The target was a PilZ domain-containing protein from Gammaproteobacteria: MNASAPSPRQGILLLKIKDVNSLYISYMPFLKNGGLFAPTAQRYNLGDEVALLVTLIDESERLSVAGKVVWITPVGAQGNRTAGVGIQFNESSESEAARQRIEGLLAGSLTSERPTQTM

The starting binder was a nanobody: QVQLVESGGGLVQPGGSLRLSCAASGFTLSTYTTGWFRQDPGKEREFVAALARHFDMTAYADSVKGRFTISRDNAKNTLYLQMNNPKPEDTAVYYCARGRLFGSLDTVSGYDYWGQGTQVTVSS

Computed backbone of the complex, before any changes:
Amino acid sequence: MNASAPSPRQGILLLKIKDVNSLYISYMPFLKNGGLFAPTAQRYNLGDEVALLVTLIDESERLSVAGKVVWITPVGAQGNRTAGVGIQFNESSESEAARQRIEGLLAGSLTSERPTQTM
Amino acid sequence: QVQLVESGGGLVQPGGSLRLSCAASGFTLSTYTTGWFRQDPGKEREFVAALARHFDMTAYADSVKGRFTISRDNAKNTLYLQMNNPKPEDTAVYYCARGRLFGSLDTVSGYDYWGQGTQVTVSS
């Protein structure tokens, strides 16, 4: 939704997560209601409301969840950090479903062999 | 085998500084949430600081904010706790820990591997 309201500038943020390692890196389970880090060069302010449209791993899994910006890594951040925003999910049935789907994918894949971490 | 080995503890004077190290083996430190906890005799372990694997997000217990800094050296696979301006109340055994897949940053139950601990004593 791109209403005439002054903020947020981007109401919708598309996020494609192509594999379980990328999902692991992006998922923020420690945020209330859960969250995702979305790489982007678009500018945001803390507190901006965002609708995430997420395409997971096999493209048949899609999530739609609303949240707010709680973390920003700006373009050019030190340490070769990816520019982007951390989105905390709103409290909702959509957020609980997204968390359960993400955690199910991660638990099913990461509890199997992760060769670089368990050698 | 997953191991966490703390070092760098000892006696420090109030207002001084001390840096704790936690050498990790058997896993890559940067791909896990990690943290420091501390424990006084007869008390439960208390959260001190954590470093989330996501983009170096940090969290600190209120009692140490502005004084302690958590950091990581990926080349050495080592977690650090820089303790500036320590107080007698900071005297404790300090533990480093590795976070569970979905664990909270600031609870003991959020972590599944622990080091043996290193004693820090701040003279009164």

The site centred on target residues Tyr24 to Phe30, with Phe37, Trp71, Arg81 and Arg114 nearby, and the binder engaged it mainly through CDR2 and CDR3. Numbering is sequential along each chain, not by an antibody scheme, and every mutation was in the binder. All structures and binding effects were computed, not measured.

Carrying arginine 53 to phenylalanine and histidine 54 to phenylalanine, the binder was predicted to bind far worse than the parent sequence, meaning the best design so far. In CDR2, Arg53 had hydrogen-bonded to target Tyr24 and the Tyr27 backbone, while His54 lay against target Ile25. No reliable pose emerged, perhaps because two adjacent phenyl rings fitted poorly.

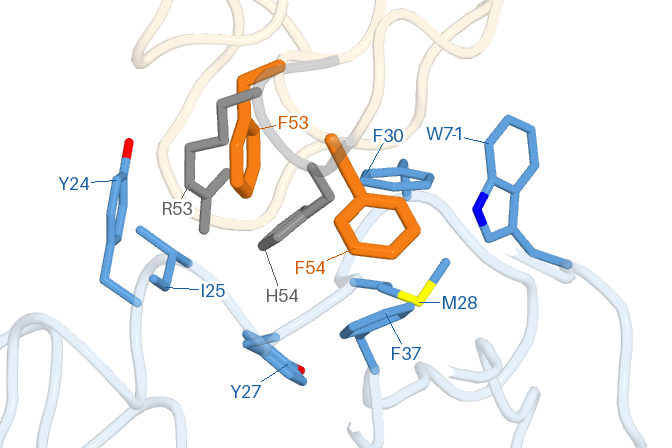
Arginine 53 and histidine 54 to phenylalanine, old side chains gray and new orange, with target Tyr24, Ile25 and Tyr27 in blue. The close-ups each come from a single predicted structure, whose polar contacts are dashed; a bond that most other predictions lack is treated as absent in the text.

For glycine 26 to glutamine with leucine 101 to tryptophan, predicted binding was far lower. Gly26 in CDR1 had no lasting contact, whereas Leu101 in CDR3 rested on target Tyr24 and Leu110. The candidate could not be placed confidently; the indole may have been too large, though neither mutation was tested alone.

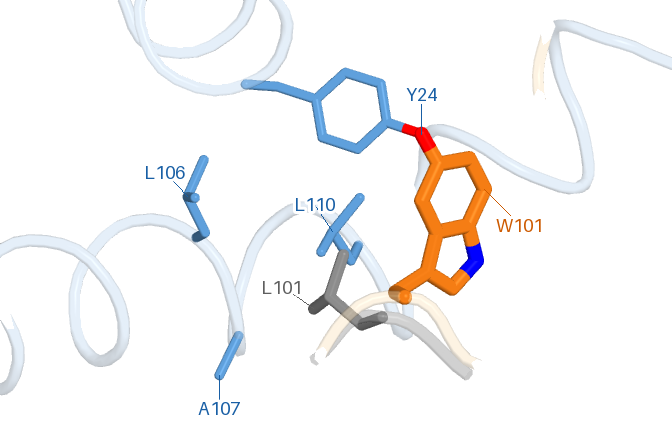
Leucine 101 to tryptophan, with target Tyr24, Leu106 and Leu110.

The candidate with phenylalanine 55 to histidine and serine 104 to threonine was predicted to bind better, and became the parent sequence. His55 kept the packing against target Phe37, hydrogen-bonded to the target Ile25 backbone, and bonded through its own backbone to target Trp71. Thr104 grazed target Phe30, where serine had made no steady contact. A ring able to both pack and hydrogen-bond plausibly suited this spot, although either mutation could have contributed.

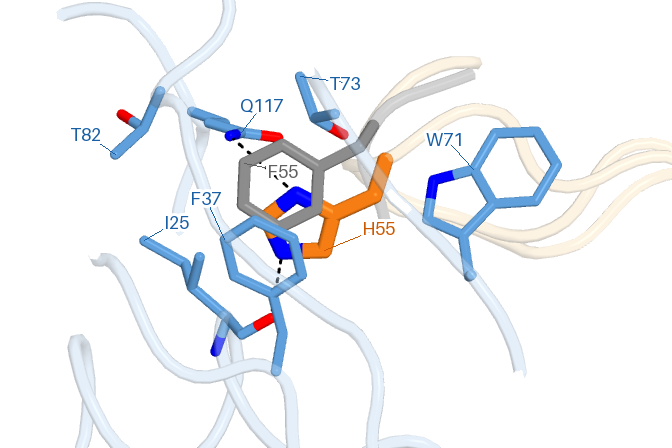
Phenylalanine 55 to histidine, with target Ile25, Phe37 and Trp71.

Set against the parent sequence, tyrosine 32 to glutamate with arginine 100 to lysine bound far more weakly in the prediction. Binder Tyr32 had packed against target Arg114, which binder Arg100 only brushed. No dependable pose remained, suggesting that an opposite charge might not replace a ring lying against that arginine.

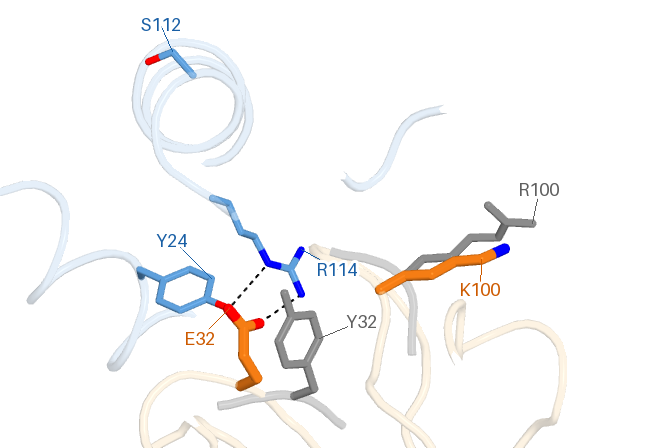
Tyrosine 32 to glutamate and arginine 100 to lysine, with target Tyr24 and Arg114.

Relative to the parent sequence, arginine 53 to glutamate with leucine 105 to phenylalanine probably bound better, as modelled, and both were carried forward. Position 53 exchanged its hydrogen bonds to target Tyr24 and Tyr27 for packing on target Phe30 and a salt bridge with Arg114. Phe105 kept leucine's contact with target Phe30, added a backbone-to-backbone hydrogen bond there, and reached target Leu31. Binder His54 picked up the target Tyr24 backbone, while binder Thr31 and Leu101 let go of that residue. Fuller coverage around target Phe30 may have outweighed those losses.

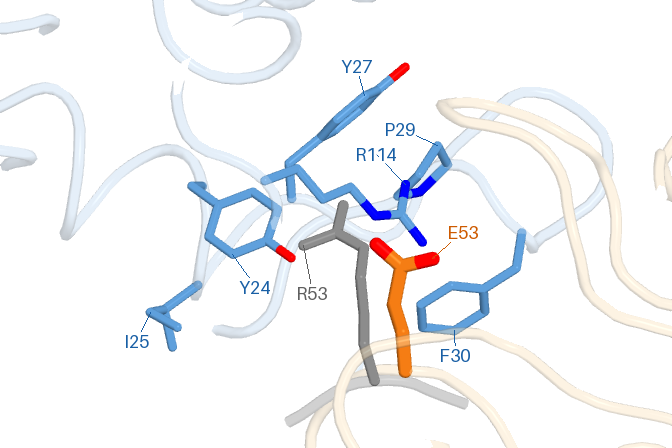
Arginine 53 to glutamate, with target Tyr24, Phe30 and Arg114.

Carrying histidine 54 to arginine and aspartate 56 to asparagine, the binder was expected to bind much like the parent sequence, which was retained. Arg54 added hydrogen bonds to target Tyr24 and the Tyr27 backbone, and binder His55 gained contact with target Met28. Neutral Asn56 still touched target Arg81 but lost the salt bridge, so gains and losses may have cancelled.

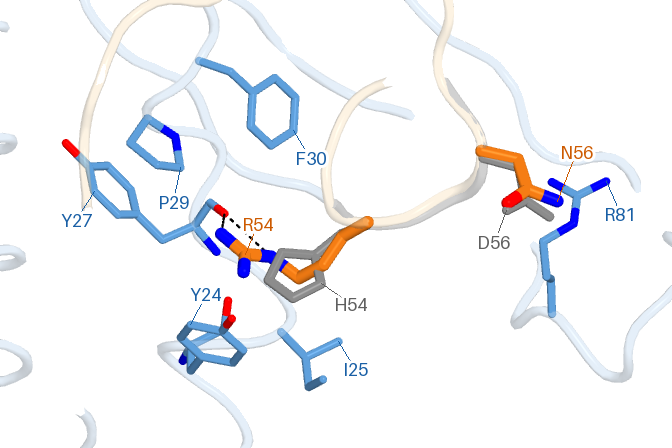
Histidine 54 to arginine and aspartate 56 to asparagine, with target Tyr24, Tyr27 and Arg81.

For threonine 31 to proline with phenylalanine 105 to tyrosine, computed binding was far lower. Pro31 lost threonine's backbone hydrogen bond to target Arg114 and only skimmed the surface, while Tyr105 preserved the contacts with target Phe30 and Leu31. Proline's constraint on CDR1 was the likelier cause, but a cost from the added hydroxyl could not be excluded.

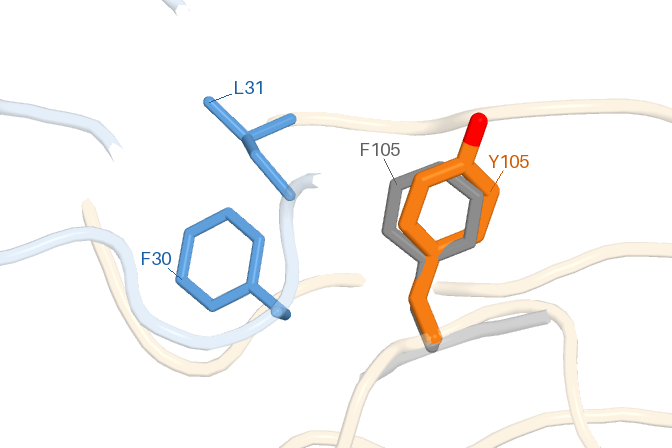
Phenylalanine 105 to tyrosine, with target Phe30 and Leu31.

The candidate with threonine 58 to proline and leucine 101 to proline was predicted to bind worse. Thr58 had lightly touched target Trp71, as Leu101 had target Leu110 and Arg114. The binder adopted a different pose, with backbone hydrogen bonds from Pro58 to target Gly11 and Pro101 to target Arg62. The prolines may have reshaped the segments that fitted the original site.

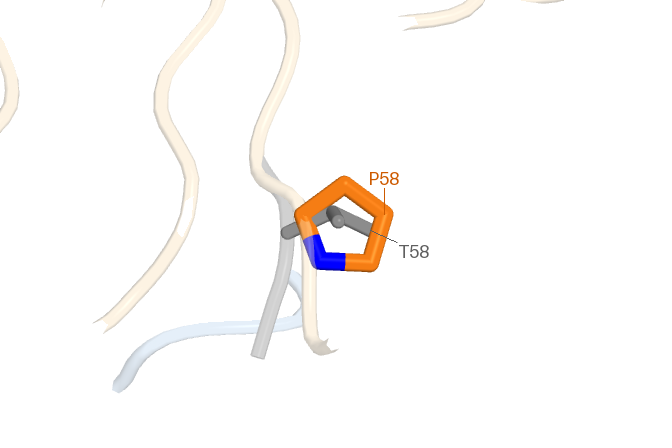
Threonine 58 to proline, with the old binder laid onto the new pose and no target residue near enough to draw.

Compared with the parent sequence, glycine 103 to leucine with phenylalanine 105 to tryptophan gave far weaker modelled binding. Gly103 had grazed target Pro29 and Phe30, and Phe105 had fitted against target Phe30 and Leu31. No convincing complex formed, possibly because this stretch of CDR3 lacked room for the added bulk.

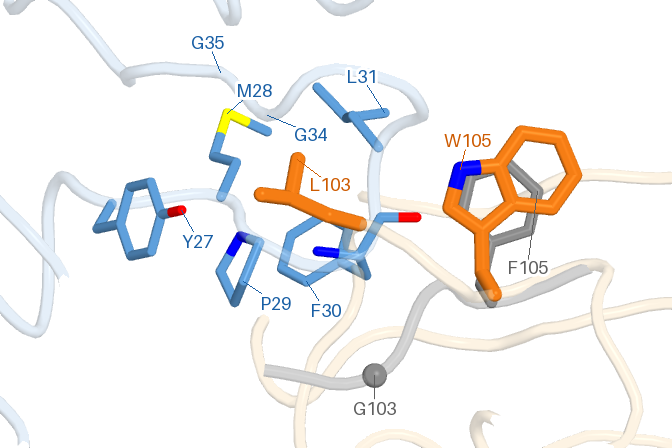
Glycine 103 to leucine and phenylalanine 105 to tryptophan, overlaid on the earlier pose, with target Pro29, Phe30 and Leu31.

Relative to the parent sequence, tyrosine 32 to serine with phenylalanine 102 to arginine was expected to bind far worse. Ser32 barely reached target Arg114. Phe102 had nestled among target Tyr27, Pro29, Glu103 and Leu106; in a shifted pose, Arg102 formed salt bridges with target Glu96 and Glu103 but approached the like charge of target Arg99. The ion pairs apparently did not repay the loss of two aromatic contacts.

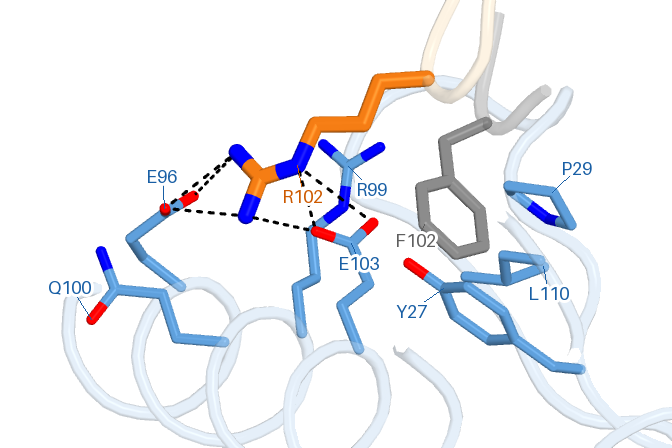
Phenylalanine 102 to arginine, with target Tyr27, Glu96, Arg99 and Glu103.

Carrying alanine 52 to methionine and glycine 99 to aspartate, the binder was predicted to bind far worse. Ala52 had sat against target Phe30, and Gly99 had just reached target Arg114. Enlarging two small residues may have crowded the loops, but without a trustworthy pose the contacts could not explain the result.

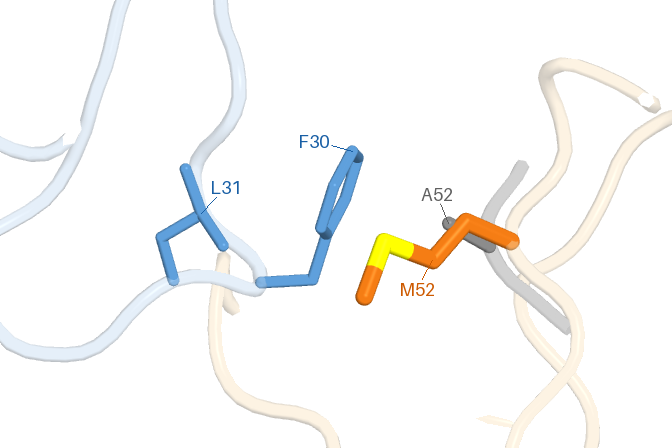
Alanine 52 to methionine, overlaid on the earlier pose, with target Phe30 and Leu31.

For alanine 52 to methionine with histidine 55 to valine, predicted binding was lower. Met52 still met target Phe30, but binder Phe105 lost target Leu31. Val55 made only glancing contacts, giving up histidine's packing on target Ile25 and Phe37 and its hydrogen bonds. Methionine was therefore compatible with a bound pose, though its share of the loss stayed unresolved.

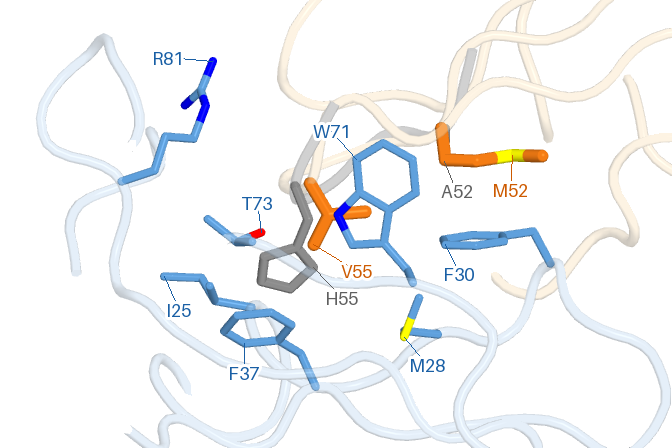
Histidine 55 to valine and alanine 52 to methionine, with target Ile25, Phe30 and Phe37.

The candidate with glutamate 53 to methionine and aspartate 56 to glycine was computed to bind better, and became the parent sequence. Met53 lay across target Pro29 and Phe30, while Gly56 only brushed target Trp71 and Arg81. The salt bridges to target Arg114 and Arg81 both disappeared, so neither was essential. A flexible nonpolar chain may have suited the two target rings, and glycine may have eased the CDR2 turn.

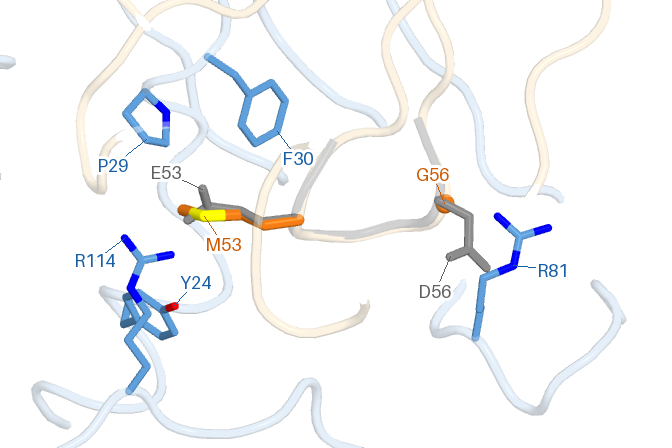
Glutamate 53 to methionine and aspartate 56 to glycine, with target Pro29, Phe30, Arg81 and Arg114.

Set against this parent sequence, threonine 31 to histidine with alanine 52 to isoleucine had far weaker predicted binding. Thr31 had made a backbone hydrogen bond to target Arg114 and touched target Thr116, and Ala52 had abutted target Phe30. The candidate found no reliable placement; a branched side chain at 52 might have been too bulky.

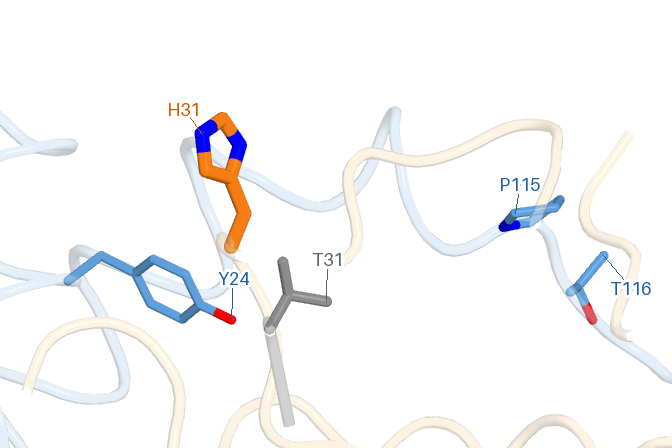
Threonine 31 to histidine, with target Tyr24, Pro115 and Thr116.

Relative to the parent sequence, histidine 54 to tyrosine with glycine 56 to aspartate probably bound worse, as modelled. Tyr54 reached target Gln117 and hydrogen-bonded to the backbone of target Pro115 instead of Tyr24. Asp56 restored the salt bridge with target Arg81, and binder Leu101 regained target Tyr24, but binder His55 lost its backbone bond to target Trp71. The two histidines' hydrogen bonds may have been worth more than the additions.

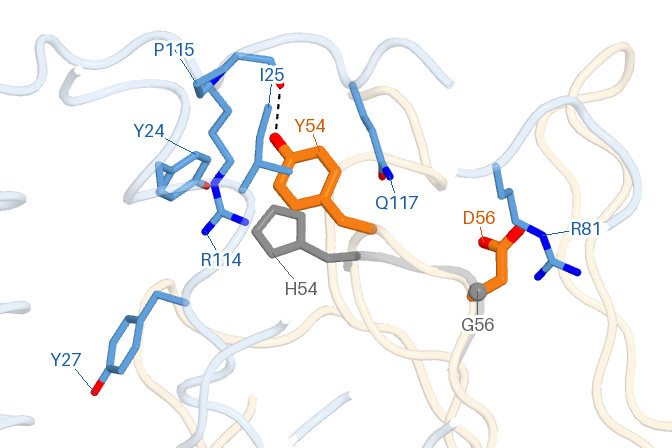
Histidine 54 to tyrosine and glycine 56 to aspartate, with target Tyr24, Arg81, Pro115 and Gln117.

Carrying leucine 101 to serine and threonine 104 to lysine, the binder was expected to bind far worse. Leu101 had leaned on target Arg114 and Thr104 on target Phe30, and the candidate's pose was uncertain. Serine offered less packing surface, and lysine may have brought an unwelcome charge to a nonpolar patch near target Lys32.

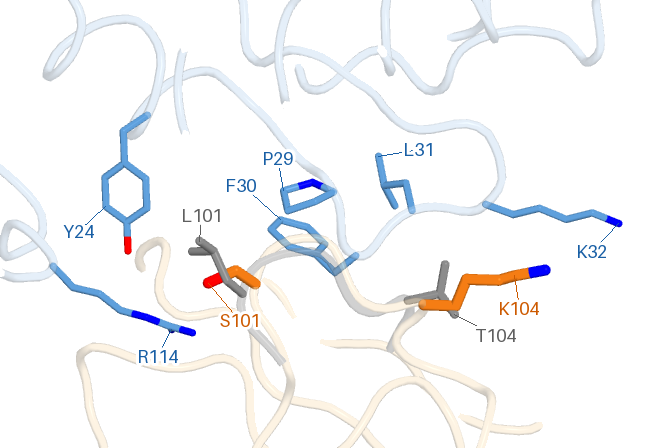
Leucine 101 to serine and threonine 104 to lysine, overlaid on the earlier pose, with target Phe30, Lys32 and Arg114.

The best design combined Met53, His55, Gly56, Thr104 and Phe105. It had a confidently modelled interface and was predicted to bind far better than the start: QVQLVESGGGLVQPGGSLRLSCAASGFTLSTYTTGWFRQDPGKEREFVAALAMHHGMTAYADSVKGRFTISRDNAKNTLYLQMNNPKPEDTAVYYCARGRLFGTFDTVSGYDYWGQGTQVTVSS

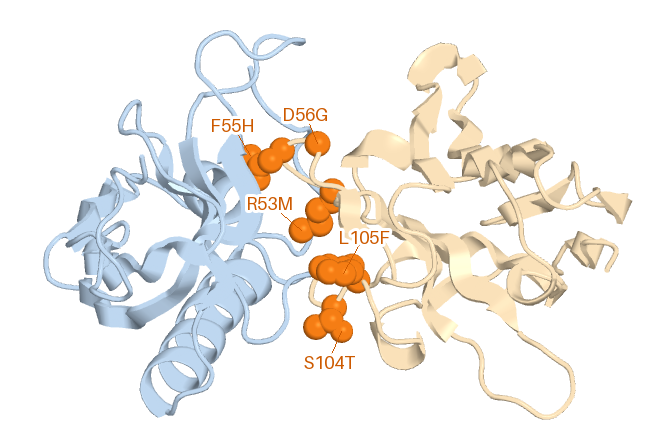
The final complex, target pale blue and binder pale orange, with side chains that differ from the start as orange spheres.

The predictions favored nonpolar coverage of target Pro29, Phe30 and Leu31, supplied by the binder's small Ala52, flexible Met53, compact Thr104 and aromatic Phe102 and Phe105. Beside that patch, they favored residues that both packed and hydrogen-bonded to the backbone of target Tyr24 and Ile25: histidine at binder 55, and histidine or possibly arginine at 54. Binder Met57 covered target Leu31 and Trp71, while binder Thr31, Tyr32 and Leu101 held target Arg114. Salt bridges were dispensable.

Because mutations came in pairs, advice on single positions remained an inference. Within that limit, the predictions disfavored enlarging binder positions 52, 99 or 103, removing the rings at 32 or 102, replacing Thr31 or Leu101, placing six-membered rings at 54, exceeding phenylalanine's size at 105, putting charge at 104, and introducing prolines at the interface.